# Minibinder design against a Xanthomonas phospholipase D-like protein

The target is a phospholipase D-like domain-containing protein from Xanthomonas, possibly a single domain of it.

Target sequence: MGVVSLICGALFRGSLRDAQEHDAFLLASLATAGREIHIVSPWIILDRIKEIGALAAMRAAIKRGVKVTVYTDPEFNTDGSHEGHDKKRQTLDATAAILRDAGIQVAFVTRVHSKVLIGDDDLYCVGSFNWFSARRDAQYARHETSLVYRGPGLTSEIGVMRASLRDRFTD

Starting binder: MVKNKPYDEFMENADKMSDDEQLRKLFRLLGDLLYLISKAKSEEEKRQLKERENRVYEIAEEIFERQQ

All structures here, and all verdicts on whether binding rises, falls or holds steady, are computed rather than measured.

1. The first mutant, F27Y with R28Y, is predicted to be strongly deleterious, and no reliable complex emerges. In the starting design, Phe27 of binder helix 2 nestles among the target's Tyr124, Val126, Leu147, Val148, Tyr149 and Leu154, while Arg28 forms a salt bridge with target Glu157. The tyrosines may push a hydroxyl into a greasy pocket and remove a useful charge. The starting design remains the incumbent.

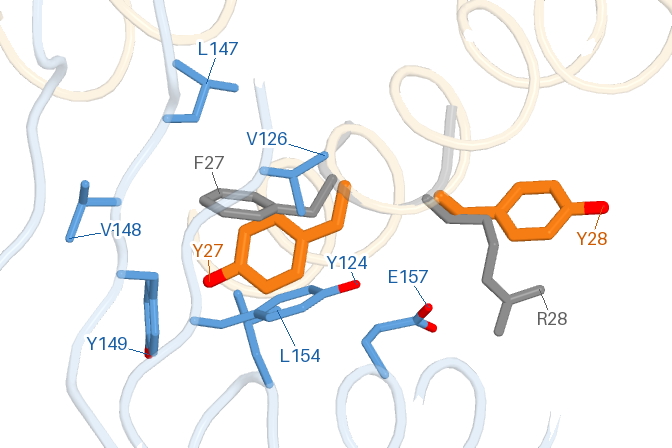
F27Y and R28Y overlaid on the starting pose near target Tyr124, Leu147 and Glu157, with old side chains gray, new ones orange and target residues blue. Here and below, any dashes link polar atoms that lie close in one sampled model; the text goes by what most predictions agree on, which may be fewer bonds.

2. Combining L23W and Y35W, both in helix 2, is also predicted to be strongly deleterious. Binder position 23 leaves target Tyr149 for Arg13 and Gly14. Tyr35 lies against target Arg111 and His113, whereas tryptophan only grazes Arg111 and Arg168. The binder's Glu61 also stops packing against target Ser15. The larger rings seem to fit poorly where their predecessors sit.

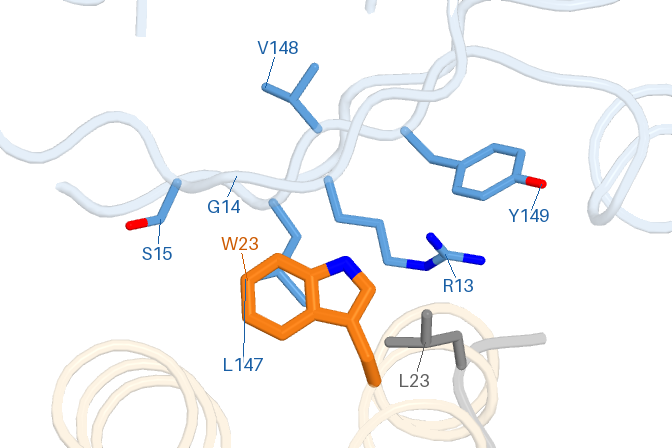
L23W beside target Arg13, Gly14 and Tyr149.

3. For S38T with A60Y, the prediction is severely deleterious, with no trustworthy binding pose. Ser38 in helix 2 hydrogen-bonds to target His113, and Ala60 in helix 3 rests on target Leu147. Threonine keeps a hydroxyl, so the likelier problem is a tyrosine crowding a space suited to a methyl group, though the pair cannot settle that.

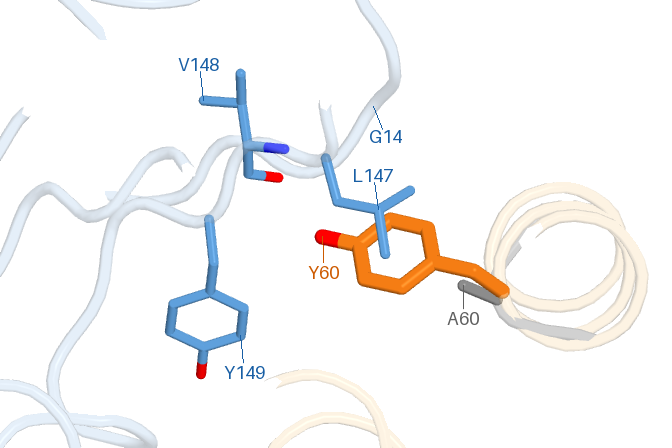
A60Y overlaid on the starting pose near target Gly14, Leu147 and Tyr149.

4. D20P and L34R together are predicted to be highly deleterious, leaving the binder's placement uncertain. Proline cannot reproduce the salt bridge from binder Asp20 to target Arg13, and it may disturb helix 2. Leu34 lies against target Gly127, where the lack of a side chain allows a close approach that a long, charged arginine may not tolerate.

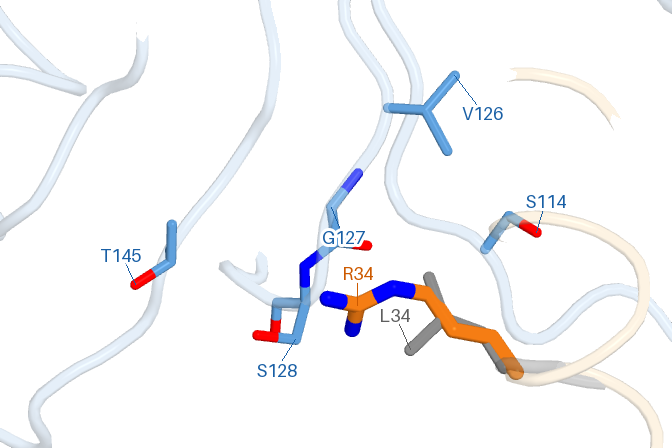
L34R overlaid on the starting pose near target Ser114, Gly127 and Ser128.

5. The mutant carrying D19E and Y57K is predicted to be beneficial. Binder position 19 has no lasting target contact with either side chain. In helix 3, Lys57 keeps the hydrogen bond that Tyr57 makes to the backbone of target Thr145 and still packs on that residue, but gives up the ring's contacts with Ser146 and Leu147. The aromatic ring is apparently dispensable, although the contacts do not explain the gain. Both substitutions pass into the new incumbent.

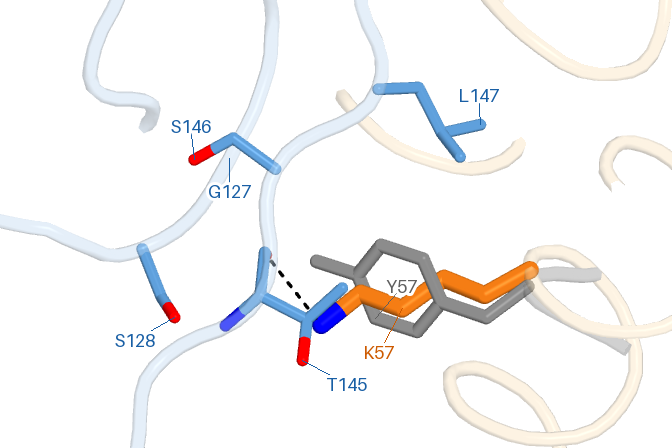
Y57K beside target Thr145, Ser146 and Leu147.

6. Pairing F27D with L34G is predicted to be strongly deleterious, and the complex cannot be modelled with confidence. Aspartate puts a charge where binder Phe27 fills the hydrophobic pocket. Glycine removes the Leu34 side chain, which in the incumbent covers target Ser114, Gly127 and Ser128, and may loosen helix 2 as well. Either loss could be enough.

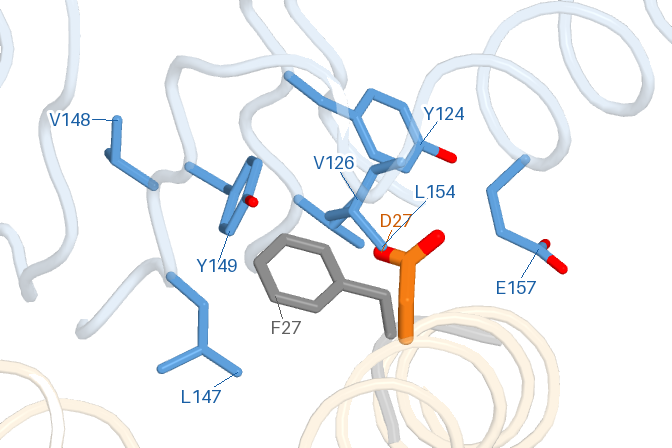
F27D overlaid on the incumbent's pose among target Tyr124, Val126, Leu147 and Tyr149.

7. G31N with E65K is predicted to be beneficial. Gly31 in helix 2 only brushes target Ser114 and Val126. Asparagine hydrogen-bonds to target Ser114 and Tyr124 and packs against Val126 and Met161, apparently filling a gap that has polar partners at its edge. Binder Arg28 gains contact with target Val160, while Phe27 loses Val148. Binder position 65 makes no steady target contact before or after, so Asn31 is the more plausible, though unproven, source of the gain. The incumbent now carries D19E, G31N, Y57K and E65K.

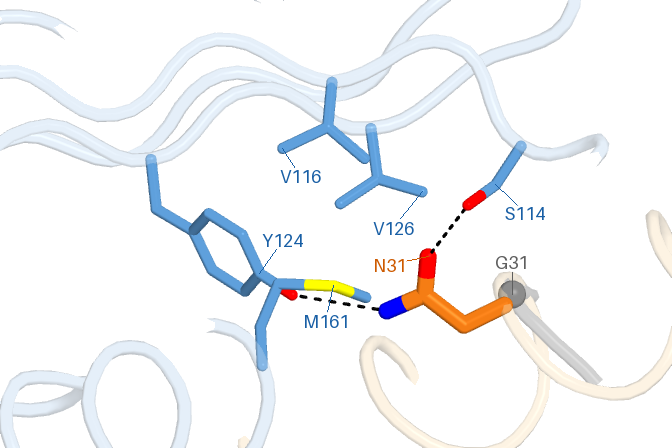
G31N beside target Ser114, Tyr124, Val126 and Met161.

8. Two substitutions in helix 3, F64E and Q67P, are predicted to be deleterious. Like Phe64, Glu64 packs on target Arg13 and Gly14, and it adds a hydrogen bond to the Gly14 backbone. Proline, however, loses Gln67's hydrogen bond and packing with Arg13. Elsewhere, binder Glu19 and Leu23 pick up Arg13, Arg24 bonds to the backbone of target Gly153, and Lys57 loses the contact it has with target Leu147 in the incumbent. The new contacts seemingly fail to repay those losses and the removal of a ring.

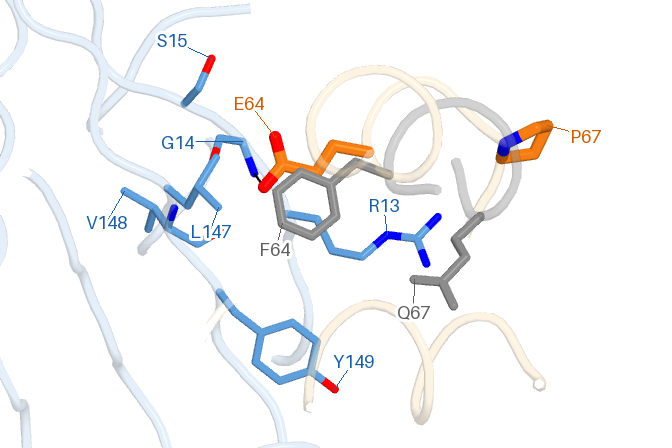
F64E and Q67P beside target Arg13, Gly14 and Ser15.

9. With R24Y and L30G, the predicted effect is severely deleterious, and no dependable pose is found. Binder Arg24 lies along target Leu154 and Glu157, where a flexible, positive side chain may fit better than a rigid ring. Leu30 covers target Val126 and Leu147, so glycine would probably leave a hollow in the hydrophobic center of the interface.

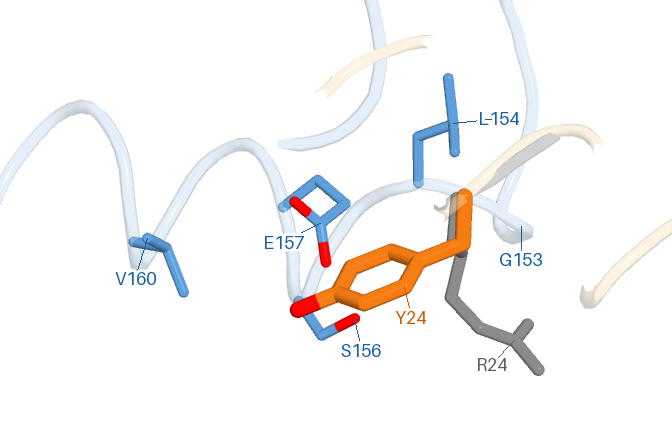
R24Y overlaid on the incumbent's pose near target Leu154, Glu157 and Val160.

10. R28N plus N31S is predicted to be strongly deleterious, without a credible bound arrangement. Both substitutions shorten side chains on helix 2. Asparagine cannot replace Arg28's salt bridge with target Glu157 and may fall short of Val160. Serine can still hydrogen-bond, but probably lacks the reach to link target Ser114 and Tyr124 as Asn31 does.

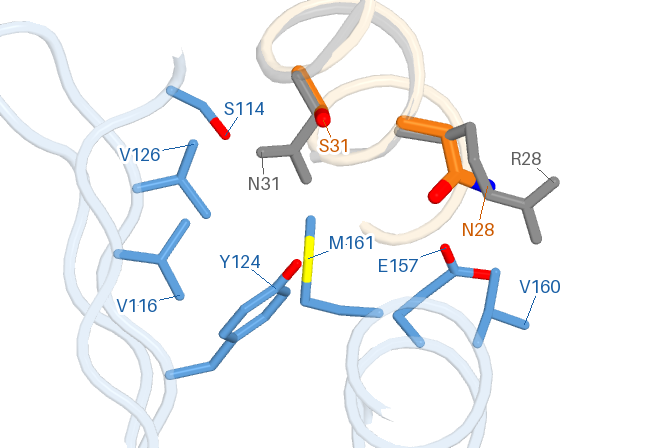
R28N and N31S overlaid on the incumbent's pose near target Ser114, Tyr124 and Glu157.

11. The K57G and Q67V mutant is predicted to be highly deleterious. Gly57 loses both the hydrogen bond and the packing with target Thr145, keeping only a faint touch on Leu147. Val67 still rests on target Arg13 but cannot hydrogen-bond through its side chain. Helix 3 thus gives up polar anchors at separate points, which added packing by binder Phe27 on target Val148 and Arg28 on Glu157 does not appear to offset.

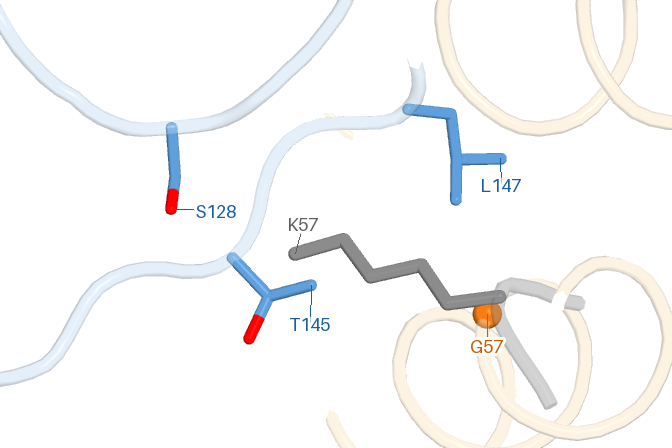
K57G near target Ser128, Thr145 and Leu147.

12. Introducing L23Q and K57R is predicted to be strongly deleterious. Binder Gln23 still packs on target Tyr149. Arg57 keeps the backbone hydrogen bond to target Thr145 and adds another bond to that residue, but no longer touches Leu147. These modest changes do not readily explain so large a drop. One possibility is that polar glutamine is a poorer partner than leucine for the Tyr149 ring.

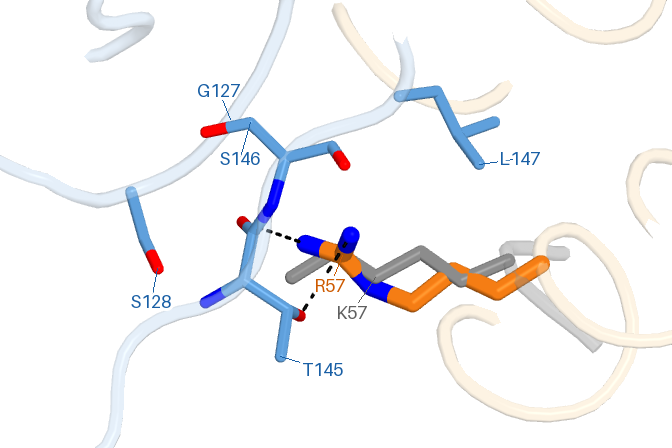
K57R beside target Thr145, Ser146 and Leu147.

13. L23F with L30R is predicted to be severely deleterious and yields no convincing complex. Phenylalanine keeps binder position 23 hydrophobic but presents a bulkier shape to target Tyr149. Arginine at binder position 30 looks more disruptive, since it would place a charge against target Val126 and Leu147, neither of which can compensate for it.

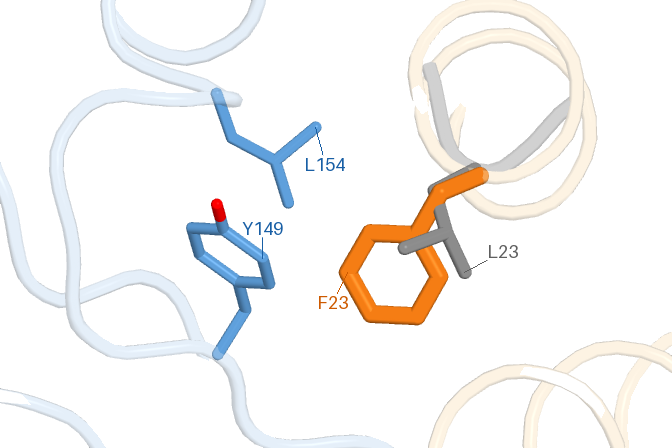
L23F overlaid on the incumbent's pose near target Tyr149 and Leu154.

14. When L30R is paired with E61K, the prediction is again strongly deleterious and the pose unresolved. In the incumbent, Glu61 of helix 3 hydrogen-bonds to target Ser15 and forms a salt bridge with Arg17, an attraction that lysine would turn into repulsion. The recurrence of this result adds to the suspicion of L30R, but each of its partner substitutions could be harmful alone.

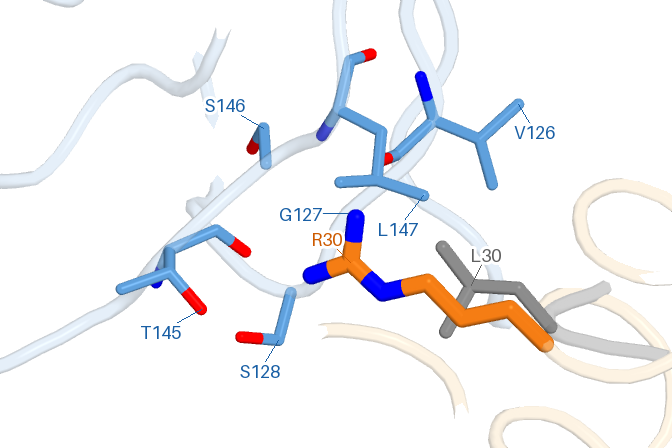
L30R overlaid on the incumbent's pose near target Val126, Gly127 and Leu147.

15. N31Y and L34Q, a turn apart on helix 2, are predicted to be deleterious. Tyr31 packs on target Ser114, Val116 and Met161 and bonds to Ser114 through its backbone, but loses Asn31's links to Tyr124 and Val126. Gln34 adds hydrogen bonds to target Ser114 and the Gly127 backbone while leaving Ser128. Among other shifts, binder Ser38 loses its bond to target His113, Arg28 leaves Val160, and Lys57 leaves Leu147. The new polar contacts may come at the expense of the surrounding fit.

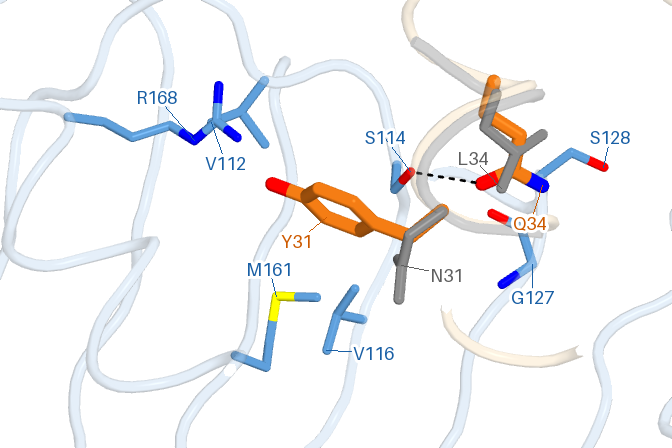
N31Y and L34Q beside target Ser114, Val116, Gly127 and Met161.

16. For F27I with F64A, a strongly deleterious effect is predicted. Binder Ile27 keeps target Tyr124 and Tyr149 and touches Glu157, but loses Val126, Leu147 and Leu154. Ala64 leaves target Arg13 and Gly14 for Phe12. Despite some new contacts elsewhere, binder Arg24 also loses target Leu154 and Asn31 loses Val126. Hydrophobic character alone seems insufficient, as the smaller side chains do not cover what the rings do.

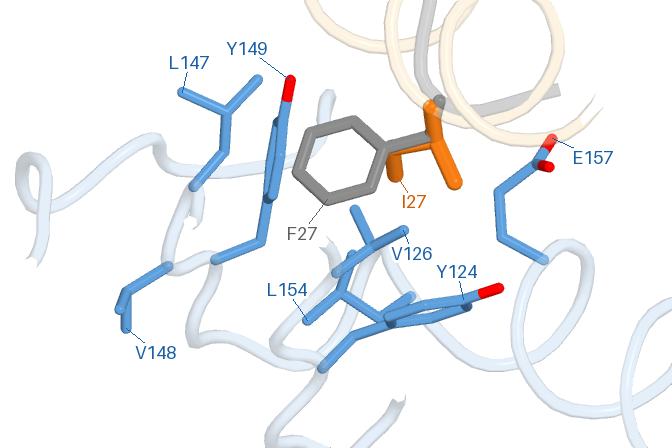
F27I among target Tyr124, Val126, Leu147, Tyr149 and Leu154.

17. L30F combined with A60R is predicted to be highly deleterious, with no reliable docking arrangement. Binder Leu30 and Ala60 both rest on target Leu147, from helices 2 and 3 respectively. Enlarging both probably overcrowds this spot, and arginine also brings a charge to a nonpolar surface. The incumbent stays as it is.

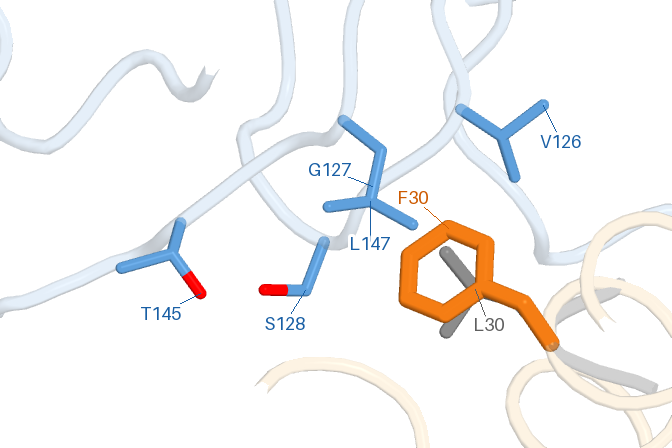
L30F overlaid on the incumbent's pose near target Val126, Gly127 and Leu147.

The best design overall is mutant 7, which carries D19E, G31N, Y57K and E65K. It is predicted to bind far better than the starting design, and its interface is modelled with confidence.

Final binder: MVKNKPYDEFMENADKMSEDEQLRKLFRLLNDLLYLISKAKSEEEKRQLKERENRVKEIAEEIFKRQQ

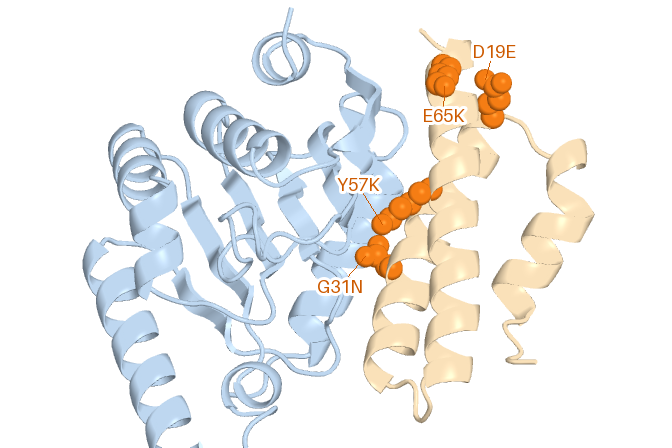
The final complex, with the target pale blue, the binder pale orange and the side chains that differ from the start shown as orange spheres.

Because every mutant changes a pair of residues, preferences at single positions are inferences. The predictions favor a closely fitted hydrophobic center over the target's strands around Tyr124, Val126, Leu147 and Tyr149. The binder supplies it with phenylalanine at 27, leucines at 23 and 30, and a small alanine at 60. On either side, its Leu34 covers target Gly127 and its Phe64 covers Arg13 and Gly14.

Around that center, the predictions favor polar side chains of the right reach and charge. On helix 2, these are Asn31 for target Ser114 and Tyr124, Arg28 for Glu157, and Ser38 for His113. On helix 3, they are Lys57 for the backbone of target Thr145, Glu61 for Ser15 and Arg17, and Gln67 for Arg13.

The changes to avoid, by these predictions, are charges or extra bulk in the center, shrinking its large side chains, and putting glycine or proline in place of a residue that contacts the target. An added hydrogen bond is no guarantee of improvement, since mutants 8, 12 and 15 each gain such bonds and are still predicted to bind less well than the incumbent.